# Reading a nanobody interface on a Janthinobacterium inhibitor I9 domain

The target is an inhibitor I9 domain-containing protein from an unclassified Janthinobacterium, and the sequence used may be just one domain of it. The site combines a sheet surface with neighboring loops and a small helical patch.

Target: MQIASAERHAYIVLLAEPPLASYTVQGQHLESDSEAARRYVLDLEEKQNAVLALLGNVPVQYHYTVTLNGFAALLTENEVSRLKVIPGVTQVSSATVEQVNGAAINNKQQ

Starting nanobody (VHH): QVQLQESGGGLEQPGGSLRLSCATSGVPFSRAIFGWYRQAPGKQRELVATFVEGFPPLYADFVEGRFTISRDNAKNTVYLQMNGLRPEDTAVYYCHAAPPRTGTPREVGYWGQGTQVTVSS

Structure prediction before any mutation:
């Protein structure tokens, strides 16, 4: 079937909650190896998984909780459009055209 | 033995420029997620820019096109070019590297010691 091919591309999806690196309690950042930090990471992952569940069974490449809060997944254009209207999704960015191993986006004139 | 060493901070006038560097060792540089954060006194540490291999750089809204994150793979170094500096950019700037997750929430990433950026008239 060739109609409306559901081709998948890599996207990074950001959520509204602060990543661990930005999160504070009473003005203090959590110790990175603390039980509170581990609990917060799990809470972030739960919210990421709730968003993913609304999309169904999409291939997830990574979950990000520390530097940023979000995930990388292989998505169709339809799934991207659905994400953009989900409350708590703040950004949906596509991979660069040459997201490959090696001479990726720093492509020399060759 | 991961090490991150920031440099390039200093005192600047409004509208000036600085280039921050983050020299890394012990990090799987090609697969790591890099971020620049800043923290002003009494404020939360906030993301400035992040680089995830294979995606365009991500910037906080307050950057407004004034800063550029980049990398030099041969030197295992990440940069933050800061132009159009404003007094509100005054903060300690931190480099952060997070390796790819391995399926457990064990890895929380690594911080540098920070470099002070001060913008005053």
């Amino acid at each position: 079937m060739q109609i409306a091919s559901a081709e998948r591309h890599a996207y990074i999806v950001l959520l509204a909650e602060p990543p661990l690196a930005s999160y504070t309690v009473q003005g203090q950042h959590l110790e990175s190896d603390s039980e509170a930090a581990r609990r917060y990471v799990l809470d972030l992952e739960e919210k990421q998984n709730a968003v993913l569940a609304l999309l169904g069974n999409v291939p997830v490449q990574y979950h990000y909780t520390v530097t940023l809060n979000g995930f990388a997944a292989l998505l169709t254009e339809n799934e991207v459009s659905r994400l953009k209207v989900i409350p708590g999704v703040t950004q949906v960015s596509s991979a660069t055209v040459e997201q490959v191993n090696g001479a990726a986006i720093n492509n020399k004139q060759q | 033995q991961v090490q991150l060493q920031e440099s390039g901070g200093g005192l600047e006038q409004p509208g000036g420029s600085l280039r921050l560097s983050c020299a890394t060792s012990g990090v799987p540089f090609s697969r790591a997620i890099f971020g620049w954060y800043r923290q002003a006194p009494g404020k939360q540490r906030e993301l400035v820019a992040t680089f995830v291999e294979g995606f365009p750089p991500l910037y906080a809204d307050f950057v407004e096109g004034r800063f550029t994150i980049s990398r030099d793979n041969a030197k295992n170094t990440v940069y933050l070019q800061m132009n159009g500096l404003r007094p509100e950019d005054t903060a300690v700037y931190y480099c952060h590297a997070a390796p790819p997750r391995t399926g457990t929430p064990r890895e929380v990433g690594y911080w540098g010691q920070g470099t002070q950026v001060t913008v005053s008239s």

All structures and binding outcomes here are computed predictions, not measurements. Numbering is sequential along each chain and follows no antibody scheme.

Initially, the binder's CDR2 lies against target I12 and its neighbors, while binder I33, Y37 and H96 gather around target T67. Each step makes substitutions in the binder and is compared with the parent, the best design so far.

## 1. E107K

E107K is disfavored by the calculation. Binder E107, in CDR3, only grazes target V66, yet the lysine variant cannot be placed reliably. The charge reversal may matter, but that faint contact does not explain the result. The parent stays.

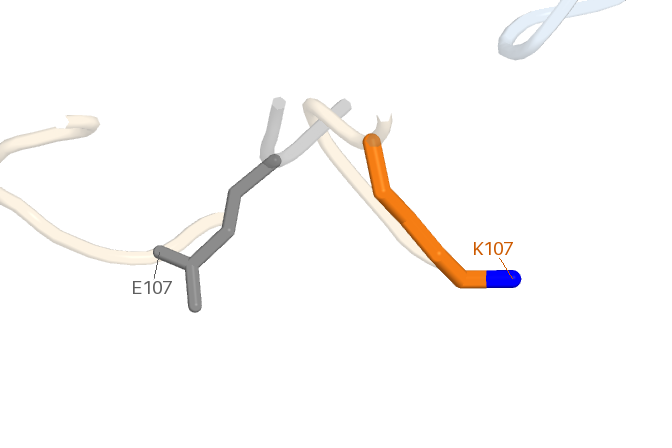
Close-up of E107K, with no target residue near enough to draw; throughout the close-ups, old side chains are gray, new ones orange and target residues blue. Here and below, any dashes link polar atoms that lie close in one sampled model; the text counts only contacts that most of the models share.

## 2. T50N/F55L

This CDR2 pair is predicted to weaken binding and is dropped. In the parent, T50 rests on target L68, and F55 spreads over target A10, Y11, I12, S94 and A95. The variant has no dependable pose. Asparagine is more polar than threonine and leucine lacks the flat ring, so either could erode the packing.

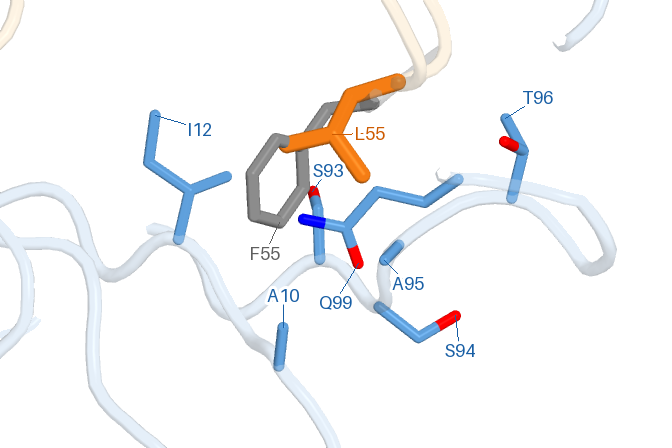
F55L laid onto the parent's pose, near target A10, I12 and S93 to T96.

## 3. G54R

G54R leaves predicted binding about the same, so the parent stays. The CDR2 glycine skims target A95, T96 and Q99, while arginine just reaches target Y62. Binder R45 gains a backbone hydrogen bond to target S22, but the long new side chain apparently finds no firm partner.

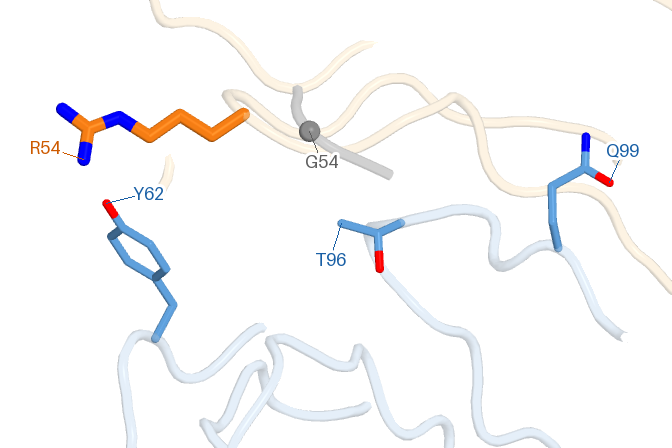
G54R with target Y62, T96 and Q99.

## 4. G35R/F51R/V108L

The calculation disfavors these substitutions, and none is kept. Binder G35 sits at the edge of target T67, F51 makes no lasting target contact, and V108 lies against target S32. No clear binding mode emerges afterward. Arginine might crowd the interface at 35 or disturb the nanobody's fold at 51, though the effects cannot be separated.

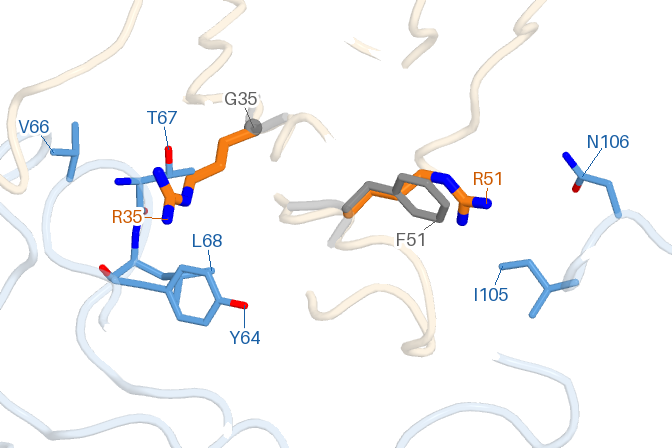
G35R and F51R laid onto the parent's pose, near target Y64, V66, T67 and L68.

## 5. E53D/F55H

Binding is predicted to weaken with E53D/F55H, which is discarded. Binder E53 has no persistent target contact, whereas F55 covers the patch around target I12. Histidine's smaller, more polar ring may suit that patch less well, but the variant's placement is too uncertain to tell.

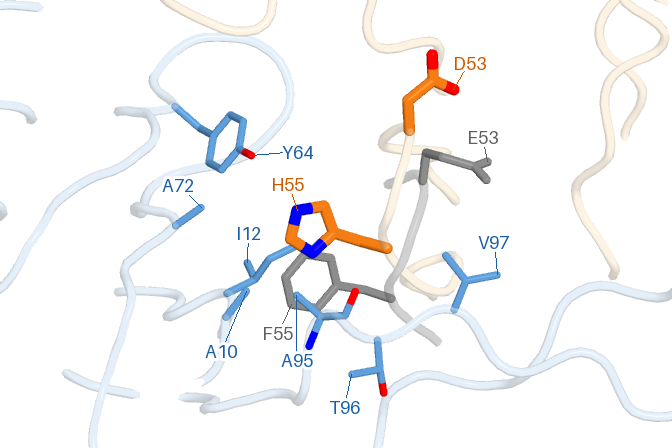
F55H and E53D, with target residues including A10, I12, Y64 and A95.

## 6. F55Y

The calculation is essentially indifferent to F55Y, and phenylalanine stays. Tyrosine covers the same target residues: A10, Y11, I12, S94 and A95. The shared six-membered ring seems to do the work, with the hydroxyl adding no evident benefit.

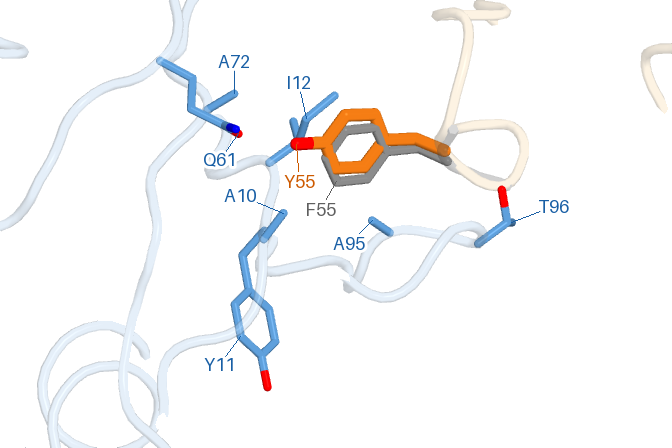
F55Y beside target A10, Y11, I12, A95 and T96.

## 7. R31Y/F55S

R31Y/F55S is disfavored by the calculation, leaving the parent in place. Binder R31, in CDR1, has no regular target partner, while serine at 55 removes a well-packed ring. That loss plausibly explains why the variant lacks a convincing pose, although it is not tested alone.

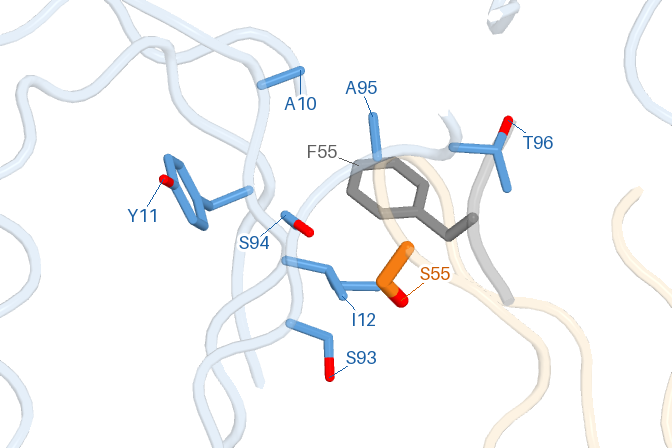
F55S laid onto the parent's pose, near target A10 to I12 and S93 to T96.

## 8. P56T/P100R

This pair is predicted to strengthen binding and becomes the parent. Binder P56 simply rests on target T96. Threonine keeps that contact, hydrogen-bonds to target S93 through both side chain and backbone, and pairs its backbone with that of target S94. Unlike proline, it has a backbone NH to donate, which suits a strand edge.

In CDR3, P100 hardly reaches target Y62, whereas arginine packs against it and adds a hydrogen bond from its own backbone. The pose shifts, bringing binder L58 onto target S93 and taking F55 off target S94. Either substitution, or both, could supply the gain.

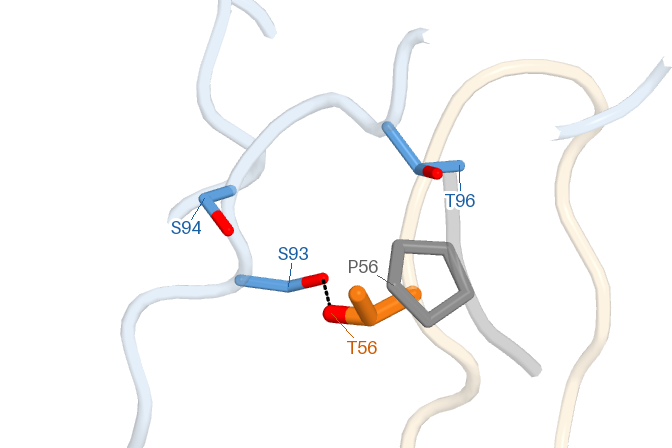
P56T with target S93, S94 and T96.

## 9. F55W/P99D/T102M

The calculation disfavors this set, so the parent stands. Binder F55 sits on target A10, Y11, I12 and A95. In CDR3, P99 has no stable contact, and T102 brushes target Y62, T65 and V66. The variant cannot be docked with confidence. Tryptophan may be too bulky, or CDR3 may miss its rigid proline.

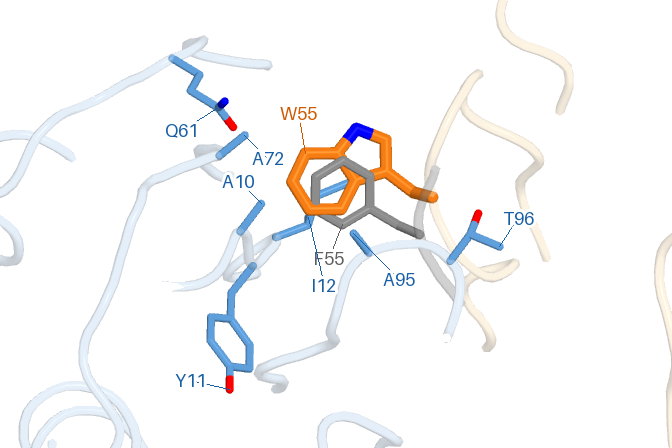
F55W among target residues including A10, Y11, I12 and A95.

## 10. I33V

I33V is favored by the calculation and carried forward. Isoleucine in CDR1 contacts target Y64 and T67, and valine keeps both while adding L68. Elsewhere, binder Q44 meets target T24, A98 meets target V66, and E107 hydrogen-bonds to target T65, though L58 leaves target L14. Removing one carbon probably lets the surfaces settle together while preserving a nonpolar contact.

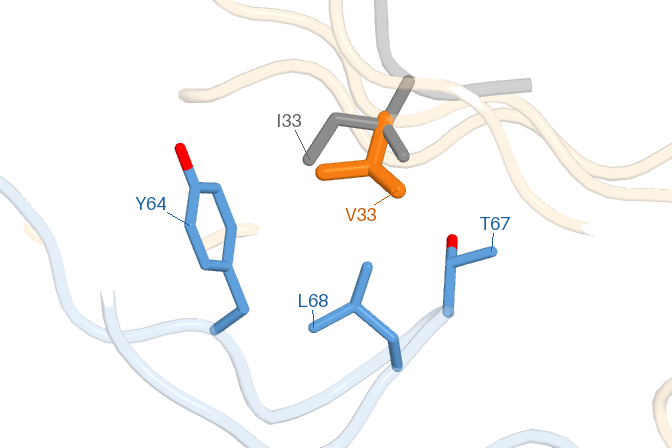
I33V with target Y64, T67 and L68.

## 11. T50S/G54M/Y59W

These CDR2 substitutions are predicted to weaken binding and are not kept. Serine lacks the methyl group of T50 and loses its packing on target L68. The backbone at 54 trades hydrogen bonds with target T96 for one with target E98, and the backbone bond from 59 to target Q91 disappears.

In the shifted pose, binder L58 regains target L14, but F55 leaves target A10 and Y11, and T56 loses its backbone bond to target S93. CDR2 appears to slip out of alignment.

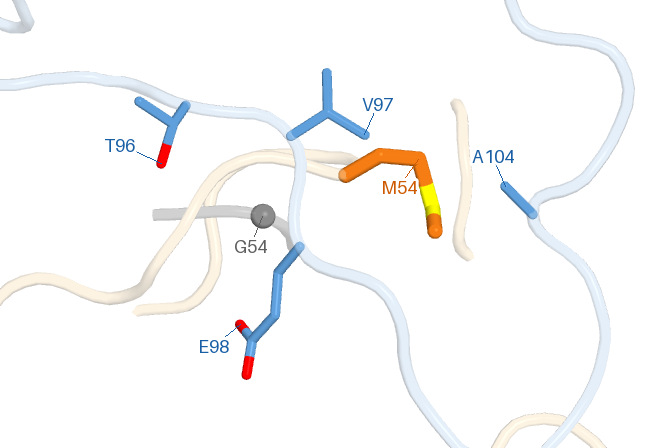
G54M with target T96, V97, E98 and A104.

## 12. G35N/F55I/L58F

The calculation strongly disfavors G35N/F55I/L58F, and it is dropped. In the parent, G35 lies close to target T67, F55 covers the target's I12 patch, and L58 rests on target Q91 and S93. The variant yields no trustworthy pose. Added bulk at 35 or 58, or the missing ring at 55, could each spoil the fit.

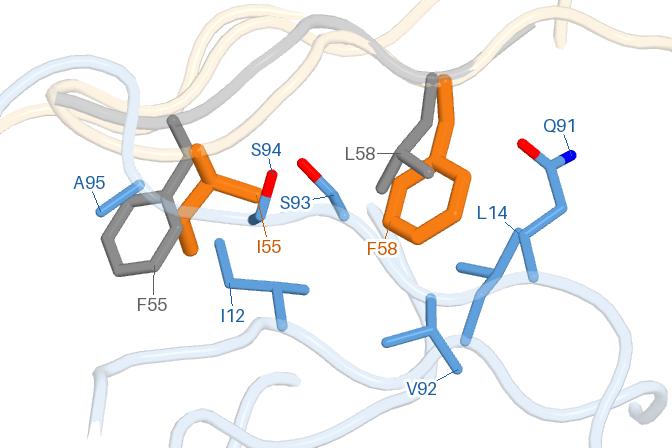
F55I and L58F laid onto the parent's pose, near target I12, L14 and Q91 to A95.

## 13. T50M/A98N

Predicted binding weakens sharply with T50M/A98N, so the parent is retained. Binder T50 and A98 are small residues set against hydrophobic target L68 and V66, respectively. With methionine and asparagine, the complex is left unresolved. Both are larger and asparagine is polar, so crowding or an unsatisfied amide is plausible.

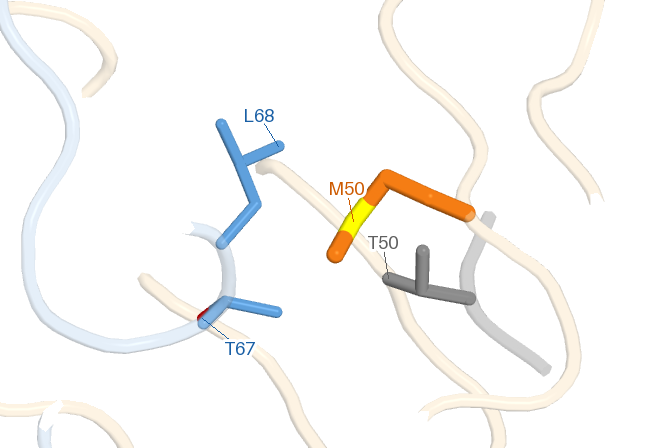
T50M with target T67 and L68.

## 14. T56Y/A98F/R100L

This combination is heavily disfavored by the calculation and set aside. The binder adopts a different pose, with residue 56 abandoning target S93, S94 and T96 for Q91. Residue 98 moves from target V66 to Y64 and T67, and leucine at 100 engages target I12 and Y64, where arginine only skirted Y62. The new hydrophobic contacts apparently cannot make up for the lost strand pairing.

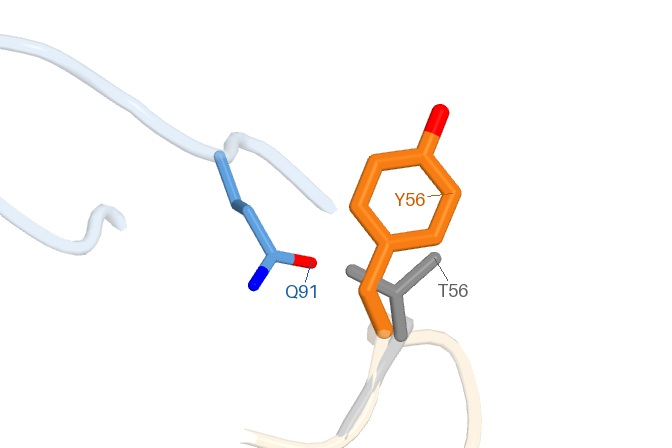
T56Y near target Q91, with the parent laid onto the new pose.

## 15. R31Y/T56Y/H96F

These substitutions are predicted to strengthen binding, and all pass into the new parent. Here Y56 keeps the backbone bonds to target S93 and S94, giving up threonine's side-chain bond but extending its packing from target T96 to A95. T56Y was also in step 14, so its fate seems to depend on the accompanying substitutions.

Binder F96, in CDR3, still packs against target T67 but loses histidine's hydrogen bond to it and the contacts with target A21 and V66. Residue 31 remains without a steady partner. As the pose shifts, binder Y37 packs against target T67, R45 bonds to target S22 and L58 reaches target L14. Binder V33 leaves target Y64 and T67, and Q44 leaves target T24. No single substitution can be credited.

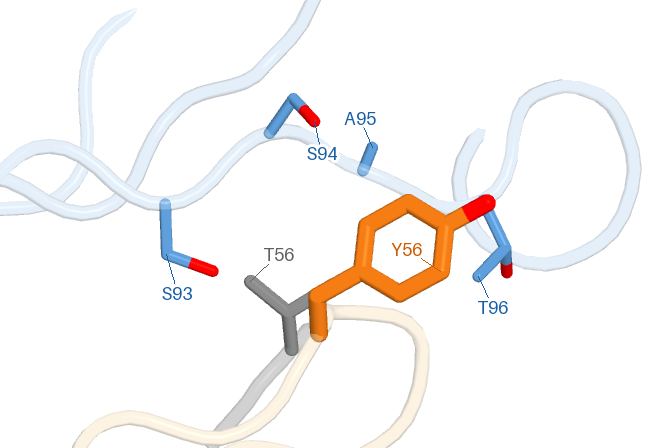
T56Y with target S93, S94, A95 and T96.

## 16. L58I/R101F

Predicted binding is largely unchanged by L58I/R101F, and the parent stays. Isoleucine matches leucine's contacts with target I12, L14, Q91 and S93, and phenylalanine lies against target Y62 as arginine did. Binder R106 gains a contact with target D33 without clear benefit. Packing seems to matter more than charge at 101.

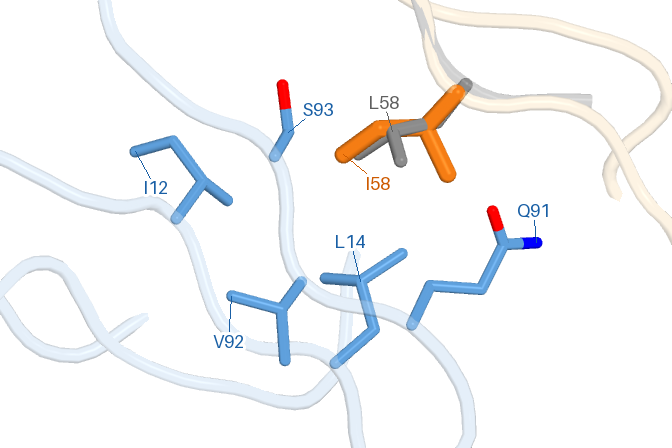
L58I with target I12, L14, Q91, V92 and S93.

## 17. V33S/R101N/T102L

The calculation disfavors this variant, which is not kept. Serine loses the contact V33 makes with target L68, and the shorter asparagine at 101 scarcely reaches target Y62 and H63. Leucine cannot reproduce the hydrogen bond from T102 to the target's H63 backbone. Binder R100 also loses its backbone bond to target Y64, suggesting that CDR3 loosens.

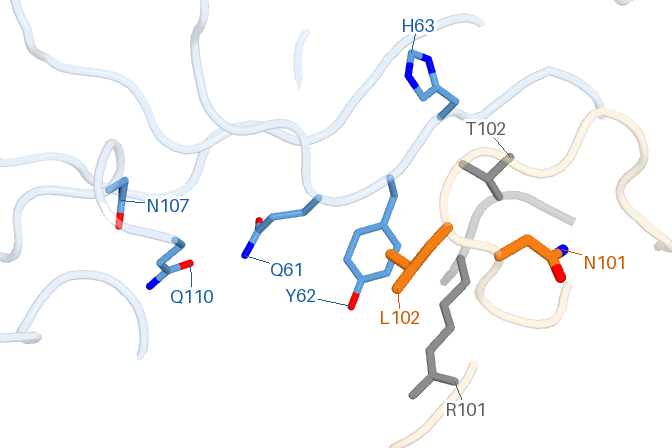
T102L and R101N, with target residues including Q61, Y62 and H63.

## 18. P99V/T102P

P99V/T102P is predicted to weaken binding, and the parent is kept. Binder 99 loses a marginal contact with target Y64, and proline at 102 has no hydroxyl for the target's H63 backbone. The pose shifts: binder V33 trades target L68 for Y64 and T67, R45 loses its bond to target S22, and F55 leaves target S94. Relocating a proline probably reshapes CDR3.

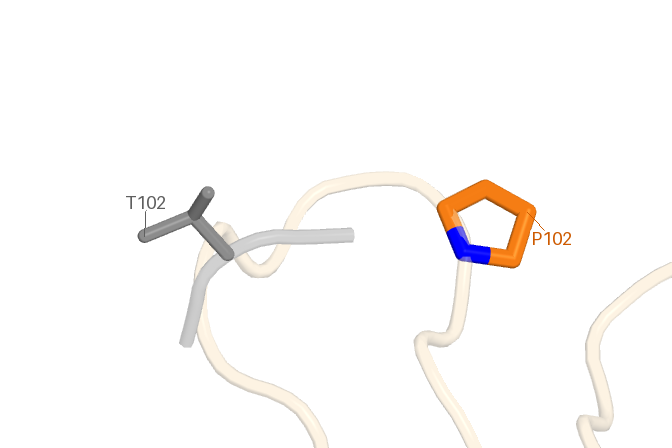
T102P with the parent laid onto the new pose and no target residue near enough to draw.

## What this target wants from a binder

The best design comes from step 15 and carries R31Y/I33V/P56Y/H96F/P100R. The calculation favors it strongly over the start, with moderate confidence in its interface.

Final nanobody: QVQLQESGGGLEQPGGSLRLSCATSGVPFSYAVFGWYRQAPGKQRELVATFVEGFYPLYADFVEGRFTISRDNAKNTVYLQMNGLRPEDTAVYYCFAAPRRTGTPREVGYWGQGTQVTVSS

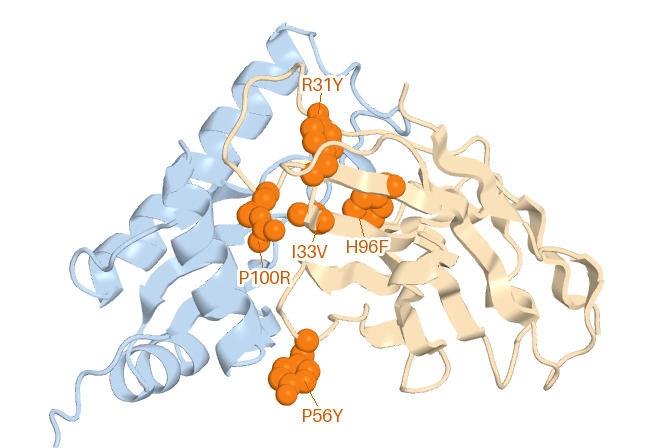
The final complex, with the target pale blue, the binder pale orange and side chains that differ from the start as orange spheres.

The predictions favor a CDR2 whose backbone, at binder 54, 56 and 59, hydrogen-bonds along target Q91 to T96. Threonine or tyrosine can serve at 56. Binder 55 suits phenylalanine or tyrosine over target A10 to I12, and 58 suits a branched aliphatic residue against target I12 and L14.

Around target V66 to L68, they favor compact binder residues: V33, T50 and A98. Aromatic binder Y37, F96 and W111 surround target T67, while framework R45 holds target A21, S22 and H29. In CDR3, the preferred arrangement has sizable side chains at 100 and 101 against target Y62, and a hydroxyl at 102 for the target's H63 backbone.

The predictions argue against lysine at binder 107. They also caution against other ring sizes or no ring at 55, added bulk at 35 or 98, and replacing T50, P99 or T102, although those substitutions were only tested in combination.